# Designing a minibinder against NAD(+) kinase: a residue-by-residue review

The most distinctive residue at this site is an arginine on a target helix, with a glutamate one turn away and a greasy groove beside it. Any binder helix lying here must satisfy charge and oil at once. The target is NAD(+) kinase from Strongyloidea, possibly one domain of it; the enzyme makes NADP+ from NAD+. The binder is a 92-residue minibinder.

Target sequence: MAAAVKIHPALITIPEAEVPSVSNPVPQFRTAVVLQKLTRLDWEKQKYPHKTTQQLLQYLRSKGYDVNDMIESDKKQKAAVMEILARLEEANIITQVVTRQSLRAAVPWADLVVSAGGDGTYLTAAAAVADKTPVIGINTDPVGSVLVV

Starting design: SLEELFKIARDLADVALRQAKKDYGDDEELEEKALRKYFSGFMNPKNKEILEYLIKEIKKYIKSLKDKQAKKMYKYILKQLLKKQKELKKKQ

This is the structural model for those sequences.
Amino acid sequence: MAAAVKIHPALITIPEAEVPSVSNPVPQFRTAVVLQKLTRLDWEKQKYPHKTTQQLLQYLRSKGYDVNDMIESDKKQKAAVMEILARLEEANIITQVVTRQSLRAAVPWADLVVSAGGDGTYLTAAAAVADKTPVIGINTDPVGSVLVV
Amino acid sequence: SLEELFKIARDLADVALRQAKKDYGDDEELEEKALRKYFSGFMNPKNKEILEYLIKEIKKYIKSLKDKQAKKMYKYILKQLLKKQKELKKKQ
Repeated sequence: MAAAVKIHPALITIPEAEVPSVSNPVPQFRTAVVLQKLTRLDWEKQKYPHKTTQQLLQYLRSKGYDVNDMIESDKKQKAAVMEILARLEEANIITQVVTRQSLRAAVPWADLVVSAGGDGTYLTAAAAVADKTPVIGINTDPVGSVLVV
Repeated sequence: SLEELFKIARDLADVALRQAKKDYGDDEELEEKALRKYFSGFMNPKNKEILEYLIKEIKKYIKSLKDKQAKKMYKYILKQLLKKQKELKKKQ
């Protein structure tokens, strides 16, 4: 009586496709938020949205800024984000690129968060996630980072 | 799967390693101070199970590595995970 009931969990032969809400103890990573740091050039573009890129660069030069350095930093940041996105795409992960302002709204959608910036960007991402969401921080501007980990 | 997460984490850590090699050269041995400039953090330390898995797998992965710069990078990552594990235990 009791032995026959206890011996056969294998008699439960439910096809995996037919078991709704199957508990999967293995985490799935299908979505990622990439938090990117705004470069100085990004910030200036937001400040002067009516200027073309050429007009903005000319204006910044007239104010004494090192425009070539700003352009190079922006290129490095964007290249690093593109490489991060490529690696996530290769893993069949759907991505959303966000900045600090939209991070908290995007986090509930994400199985994984990647910060693309410096230590401050990583700390911002780590503070915004729940206890189960992994965060990976890649420093995309190591010369400009001043935060100590 | 945790294996998928570990592969993603390695691929992303390799992004940081490639940048370090570009800046210092392939033959230059990286010091821990330099590695801190390229890698801000690794995995959410709030999830103890993921943290324990990653620590175990990174220890094994380091033993399999031949590239000295990669070994130093992953030893630094391991050090950060162990530090965070200790911090989580203190908060308990």

The arginine is target Arg87, and its neighbor is target Glu83. The groove is lined by target Ile84, Val114 and Ile136. The binder's helix 1 lies across it, while a short binder strand, residues 40 to 43, pairs with the target strand containing Val135 and Gly137. All structures and outcomes here are computed by a structure prediction model; nothing has been measured in a lab.

Each round tests a change to the best design so far, which is replaced only when a variant is predicted to improve on it.

## Round 1: K37H

This replacement is at the start of binder helix 2. Predicted binding is essentially unchanged, and the starting design stays in place. Lys37 uses its backbone to hydrogen-bond target Asn139. His37 keeps that bond and adds another to the same asparagine. Elsewhere, Leu2 loses its contact with target Pro27, and Ser40 no longer rests against target Asp119. The extra polar contact may simply be offset by these small losses.

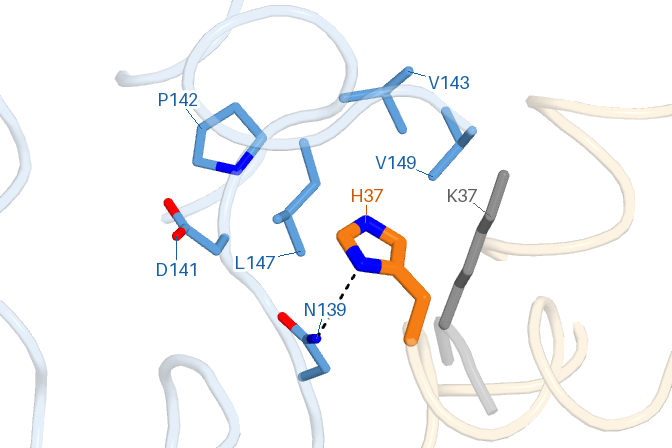
K37H in close-up, with the old side chain gray, the new one orange and target residues Asn139, Asp141, Pro142, Val143, Leu147 and Val149 blue. Only one of the repeated predictions is pictured each time, with dashes for its possible hydrogen bonds; a bond that most other predictions lack is treated as absent in the text.

## Round 2: L12G/D23E/N47F

Two replacements fall in helix 1 and one in the loop after the strand. Together they make the design much less likely to bind, by the model, so it is not carried forward. Leu12 fills the groove between target Ile84, Val114 and Ile136, and glycine has no side chain to do so. Asp23 only grazes target Pro142, and its change to glutamate keeps the charge. Asn47 pairs backbone to backbone with target Asp131. The variant's placement is too uncertain to read new contacts. An emptied groove is a plausible cause, but the three changes cannot be separated here.

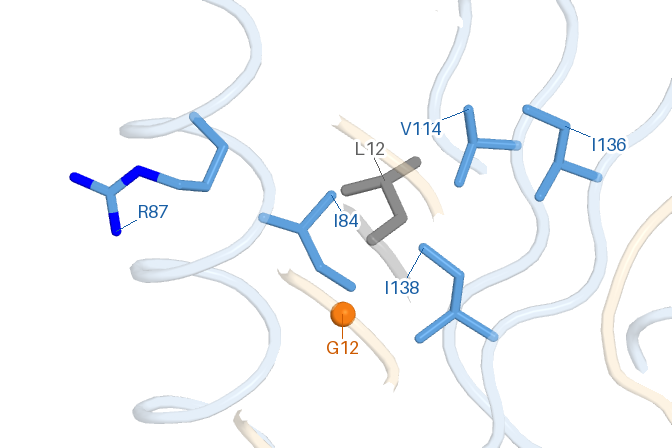
L12G in close-up, with target residues Ile84, Arg87, Val114, Ile136 and Ile138.

## Round 3: L5M/L12H/F39W

This set alters two helix 1 leucines and the phenylalanine just before the strand. The calculation strongly disfavors it, and the best design so far is kept. Leu5 touches target Phe29 and Pro134, Leu12 sits in the greasy groove, and Phe39 covers target Ile138. Methionine and tryptophan remain largely hydrophobic, whereas histidine brings a polar ring to the groove. That mismatch may contribute, though the predicted placement is unreliable and the changes came together.

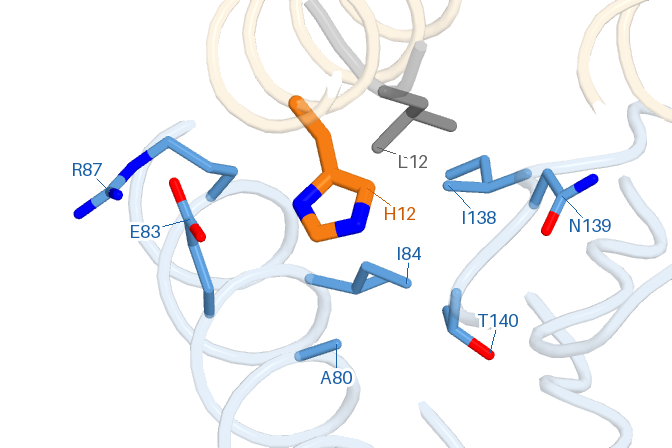
L12H in close-up, with target residues Ala80, Glu83, Ile84, Arg87, Ile138, Asn139 and Thr140.

## Round 4: G41N

Here a glycine within the binder's strand gains a side chain. The replacement is predicted to destabilize the complex, and it is dropped. Gly41 pairs backbone to backbone with target Gly137. Asn41 gives up that pairing, hydrogen-bonds target Asp119 and lies against target Tyr122. The whole pose shifts: Phe42 takes over pairing with Gly137, while Ser40 loses its contacts with Asp119 and Tyr122. A likely reason is that a bulkier, polar residue suits this spot poorly, despite its new contacts.

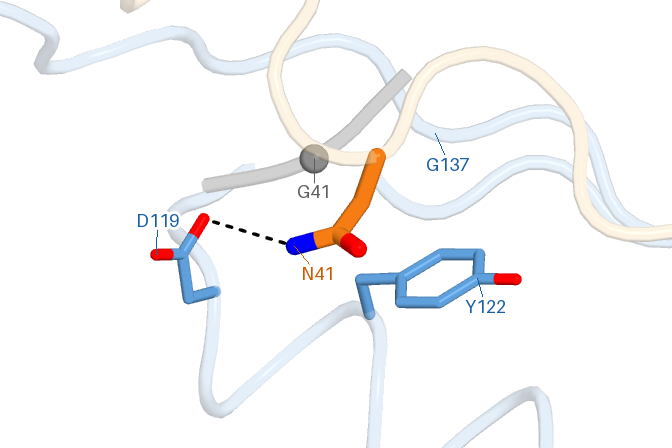
G41N in close-up, with target residues Asp119, Tyr122 and Gly137.

## Round 5: S40W

The smallest polar side chain of the strand becomes the largest aromatic one. The model sees no real difference in predicted binding, so the best design so far is unchanged. Ser40 hydrogen-bonds target Asp119, pairs through its backbone with target Gly137 and touches target Tyr122. Trp40 loses both of those hydrogen-bonding links. In return, its side chain bonds to the backbone of target Gly118 and spreads over Gly118, Asp119, Tyr122 and Val149. Broad aromatic contact probably pays for the lost polar contacts, but no more than that.

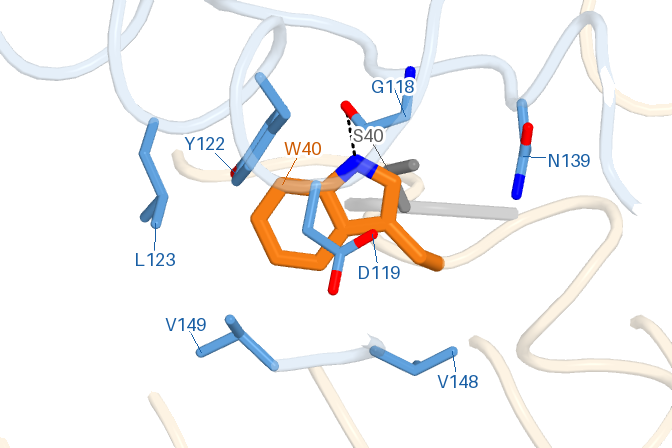
S40W in close-up, with target residues Gly118, Asp119, Tyr122, Leu123, Asn139, Val148 and Val149.

## Round 6: L2P/L5F/G41D

Two replacements sit near the start of helix 1 and the third returns to the strand glycine. Predicted binding is weaker, and none of the three is retained. Pro2 loses Leu2's contact with target Pro27. Phe5 keeps target Phe29 and Pro134 and adds Ile136. Asp41 retains the backbone pairing with target Gly137 and also meets target Tyr122. Asp23 even gains a salt bridge with target Lys76, although Met43 leaves Pro134. These contacts do not account for the decline, and the set does not reveal which change is responsible.

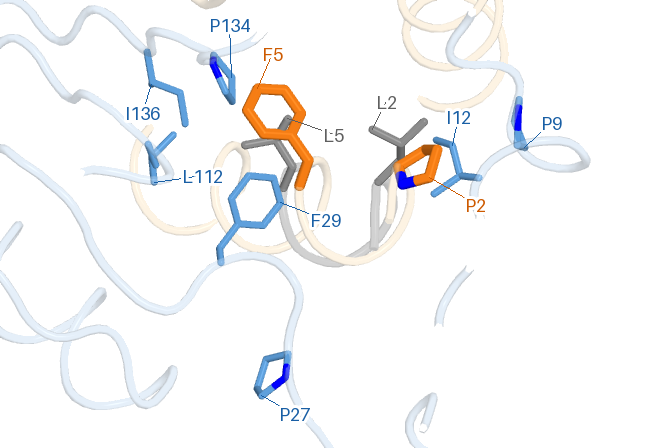
L5F and L2P in close-up, with target residues Pro9, Ile12, Pro27, Phe29, Leu112, Pro134 and Ile136.

## Round 7: I8F

One hydrophobic residue on helix 1 replaces another, with a larger ring. The variant is far less likely to bind, by the model, and the isoleucine stays. Ile8 rests on target Ala91 and Ile93. No dependable placement emerges for Phe8, so its contacts cannot be compared. Both side chains are greasy, which makes size the likelier problem: the phenylalanine may be too big for this spot.

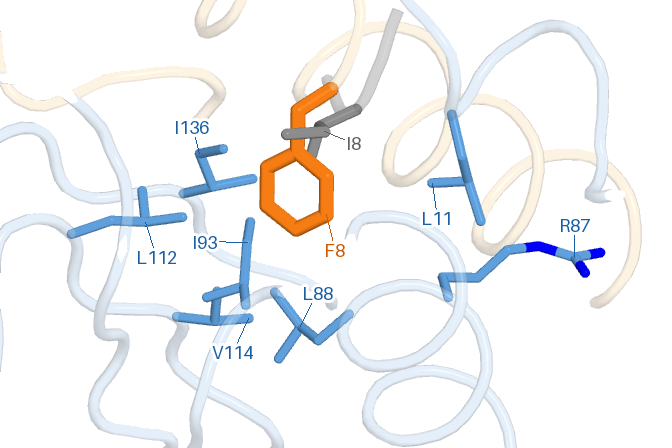
I8F in close-up, with target residues Leu11, Arg87, Leu88, Ile93, Leu112, Val114 and Ile136.

## Round 8: Y38K

This helix 2 replacement trades an aromatic side chain for a flexible, charged one. The calculation neither favors nor disfavors it noticeably, and the best design so far remains. Tyr38 pairs through its backbone with target Asn139 and lies against target Pro142. Lys38 preserves the pairing, leaves the proline and hydrogen-bonds the backbone of target Asp141. One polar contact seems to stand in for one greasy contact.

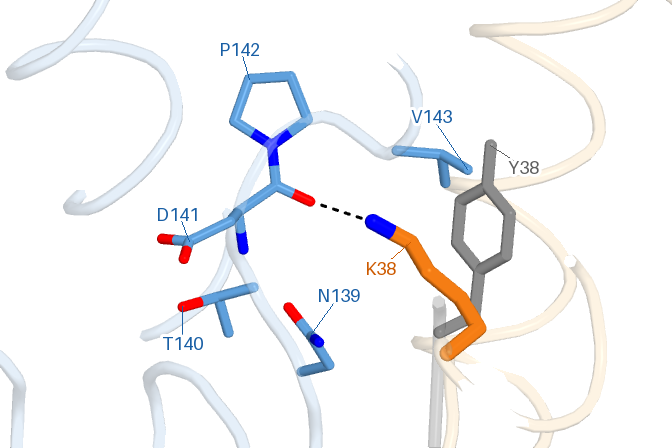
Y38K in close-up, with target residues Asn139, Thr140, Asp141, Pro142 and Val143.

## Round 9: E4A/L5M/A13L

All three replacements lie on helix 1. As a group they are predicted to weaken binding, and the group is set aside. Glu4 has only a marginal contact with target Gln28, which Ala4 loses. Met5 holds on to target Phe29 but not Pro134. Leu13 reaches just the edge of target Ile138, where Ala13 had no contact. Leu2 and Phe39 also lose their contacts with target Pro27 and Ile138. Reduced hydrophobic contact is a reasonable explanation, but it cannot be assigned to one replacement.

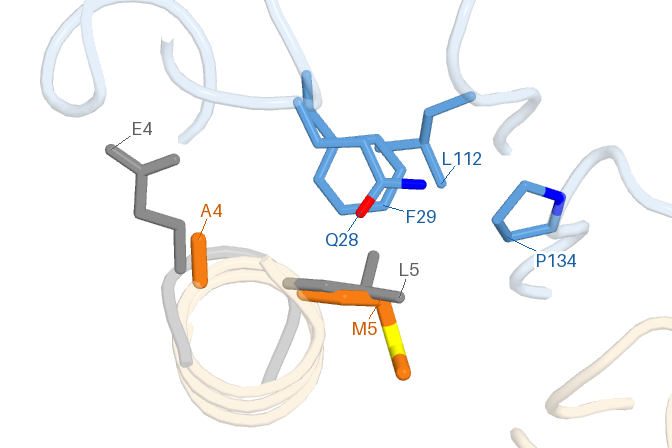
L5M and E4A in close-up, with target residues Gln28, Phe29, Leu112 and Pro134.

## Round 10: V15R

A compact greasy residue in the middle of helix 1 becomes a long, positively charged one. This change is disfavored by the calculation, so Val15 is kept. Val15 lies against target Glu83, and an arginine there might look attractive on charge alone. Yet the model finds no dependable position for the variant. Perhaps the loss of a small hydrophobic side chain beside the groove costs more than the opposite charge returns.

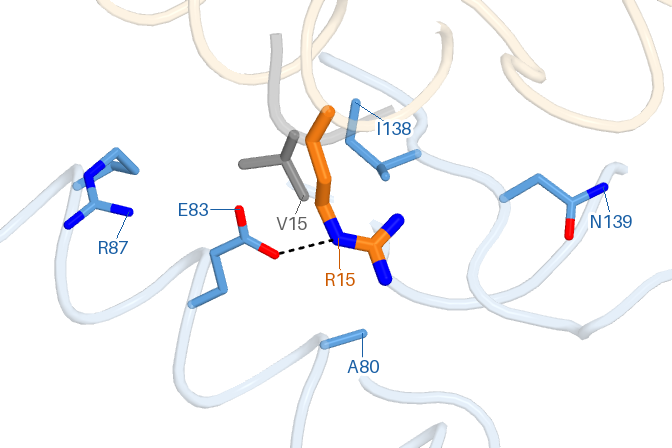
V15R in close-up, with target residues Ala80, Glu83, Arg87, Ile138 and Asn139.

## Round 11: L12Y

This round changes the groove residue alone. Predicted binding is much weaker, and Leu12 remains. The leucine touches target Ile84, Val114 and Ile136; the tyrosine variant has no trustworthy placement from which to read contacts. Tyrosine is larger and carries a polar hydroxyl, either of which could suit this greasy groove badly. With no other edit present, the loss can be tied to position 12.

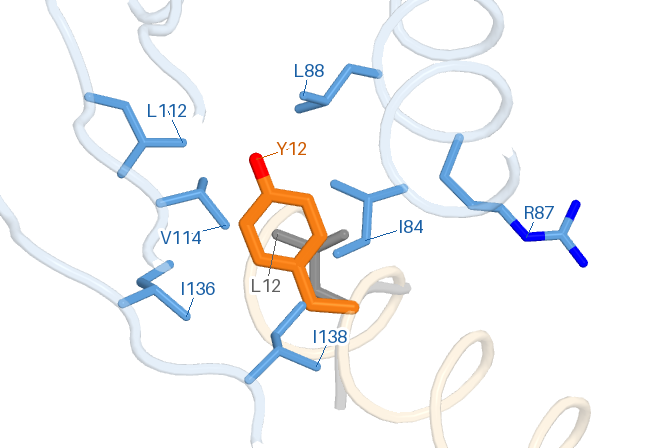
L12Y in close-up, with target residues Ile84, Arg87, Leu88, Leu112, Val114, Ile136 and Ile138.

## Round 12: R18D/Q19L/P45Q

Two neighbors late in helix 1 change along with a loop proline. The combination is predicted to stabilize the complex by a large margin and becomes the best design so far. Arg18 has a salt bridge with target Glu83 but sits near the like-charged Arg87. Asp18 reverses this, bridging to Arg87 while facing Glu83's matching charge. Leu19 gains target Ala80 and Thr140, where Gln19 had no contact; Gln45 only skims target Asp131. Ile8, Val15 and Ala16 also gain contacts with target Phe29, Ile84 and Ile138, respectively. Added hydrophobic contact may help, but the shares of the three replacements are unknown.

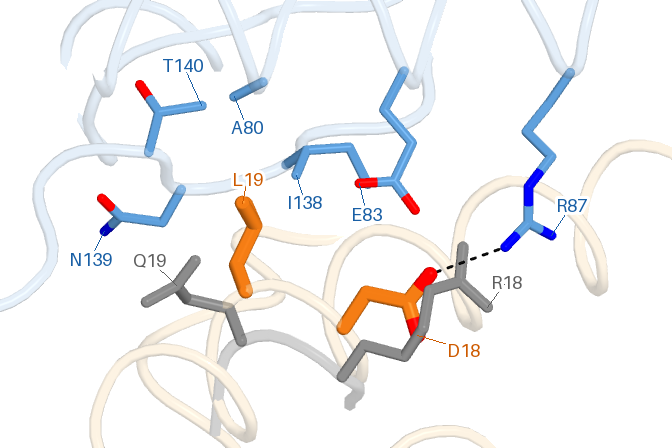
R18D and Q19L in close-up, with target residues Ala80, Glu83, Arg87, Ile138, Asn139 and Thr140.

## Round 13: E4P

Proline enters near the start of helix 1. The model rates this variant much less likely to bind, and the round 12 design stays in front. Glu4 makes only light contact with target Pro27, Gln28 and Phe29, and Pro4 makes none that lasts. The larger effect is a shift in pose: Ser1 loses its backbone pairing with Pro27, Ala16 leaves target Ile138, and Lys22 loses a salt bridge with target Glu83. Proline's rigid backbone is a likely source of the disturbance.

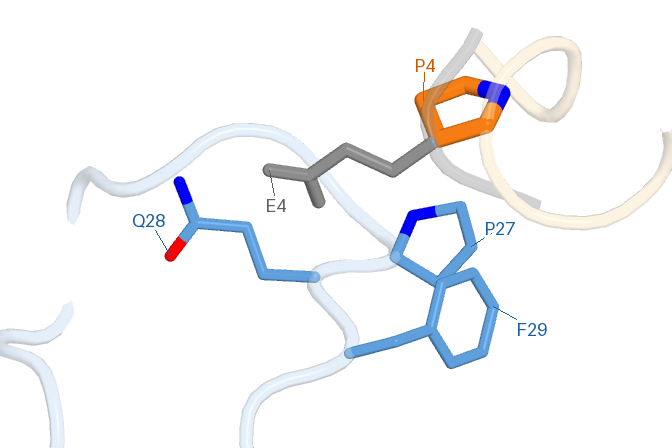
E4P in close-up, with target residues Pro27, Gln28 and Phe29.

## Round 14: D11L/D18F/D23N

Three acidic residues on helix 1 lose their charge together. The result is predicted to destabilize the complex severely, and the acids are kept. Asp11's backbone bond to target Arg87 gives way to side-chain contact from Leu11. Asp18's salt bridge with Arg87 disappears, leaving Phe18 against target Glu83. Asn23 still touches target Lys76 but cannot form Asp23's salt bridge. The pose also moves, costing Lys22 its salt bridge with Glu83. Losing negative charge opposite Arg87 and Lys76 is a sensible explanation for the group, not proof about any one position.

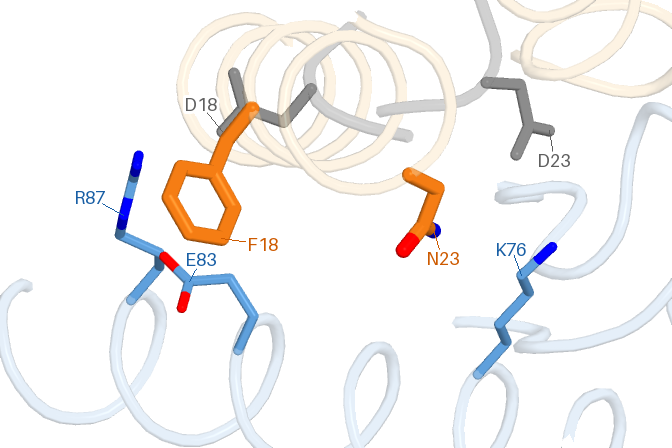
D18F and D23N in close-up, with target residues Lys76, Glu83 and Arg87.

## Round 15: A9I

A small helix 1 residue grows into a larger hydrophobic one. The replacement is favored by the calculation, and it joins the best design so far. Both Ala9 and Ile9 make only slight contact with target Ile136. The listed interactions are otherwise unchanged, so the contacts do not explain the predicted gain.

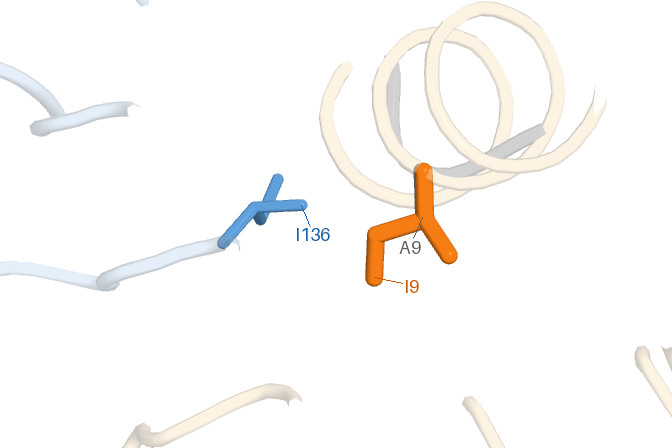
A9I in close-up, with target residue Ile136.

## Round 16: S1G/S40A/N44H

These replacements touch the binder's first residue, its strand and the following loop. Predicted binding becomes weaker, and all three are left out. Gly1 keeps the backbone pairing with target Pro27. Ala40 keeps its pairing with target Gly137 and its contact with Tyr122, but loses the hydrogen bond to Asp119. His44 gains a bond to the backbone of target Lys132 and lies against Lys132 and Pro134. The missing Asp119 bond could matter, since alanine offers nothing in exchange, though the three effects remain entangled.

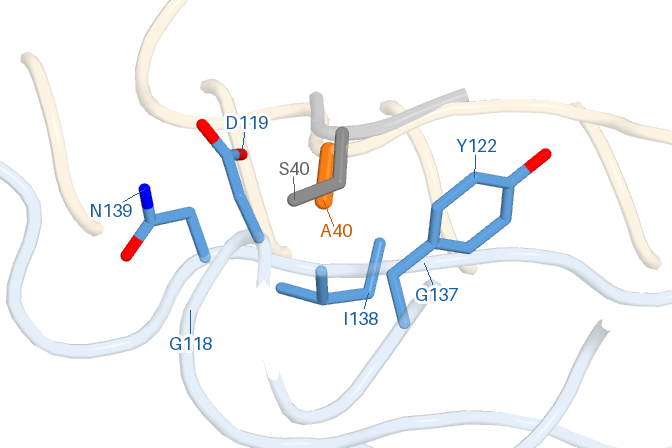
S40A in close-up, with target residues Gly118, Asp119, Tyr122, Gly137, Ile138 and Asn139.

## Round 17: L12D

The groove residue now becomes an acid. The variant is far less likely to bind, by the model, and Leu12 is retained. Leucine's contacts with target Ile84, Val114 and Ile136 are replaced by no reliable arrangement. A negative charge is probably a poor substitute for a greasy side chain in this groove.

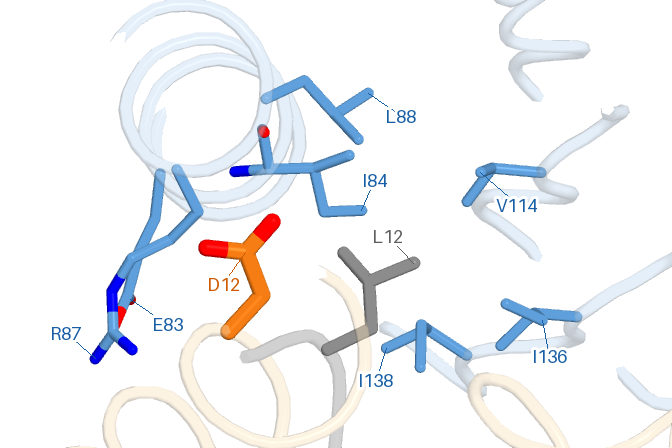
L12D in close-up, with the variant laid onto the earlier design's pose and target residues Glu83, Ile84, Arg87, Leu88, Val114, Ile136 and Ile138.

## The final design

The best design overall is the one from round 15. It carries A9I/R18D/Q19L/P45Q and is predicted to bind much more strongly than the starting design.

Final design: SLEELFKIIRDLADVALDLAKKDYGDDEELEEKALRKYFSGFMNQKNKEILEYLIKEIKKYIKSLKDKQAKKMYKYILKQLLKKQKELKKKQ

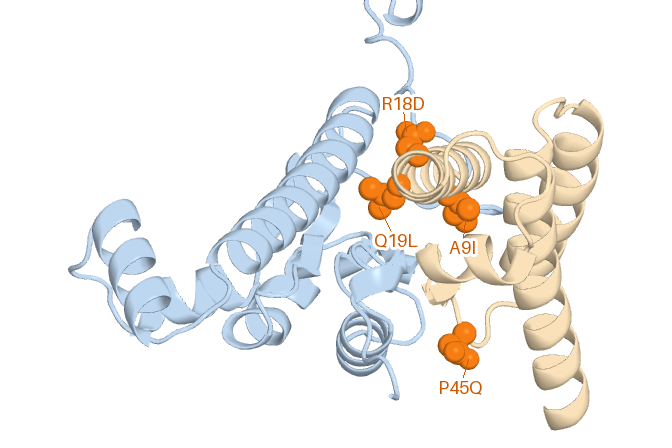
The whole final complex, with the target pale blue, the binder pale orange and the side chains that differ from the start shown as orange spheres.

## What this target wants from a binder

The predictions favor a compact hydrophobic residue at binder position 12, facing target Ile84, Val114 and Ile136. Leucine serves there; tyrosine and aspartate fail clearly when tested alone, and the sets containing glycine or histidine also fare badly. Isoleucine at position 8 and valine at 15 are preferred over the larger phenylalanine and the charged arginine, respectively. Isoleucine at 9 is favored for reasons the contacts leave open.

Around this core, the helix should answer target Arg87 and Lys76 with acids, as Asp18 and Asp23 do, and offer Leu19 to Ala80 and Thr140. The support for these choices comes from combined changes, so their separate worth is uncertain.

The strand should keep its backbone pairing with target Val135 and Gly137. Glycine is the safer choice at 41: asparagine is disfavored alone, and aspartate within a set. Position 40 accepts serine or tryptophan about equally, while alanine appears only in a weaker combination. Positions 37 and 38 tolerate the polar replacements tried, with their backbone bonds to target Asn139 intact.

Avoid proline at position 4, and be wary of polar or charged side chains in the groove. A new contact alone is no guarantee of stronger predicted binding.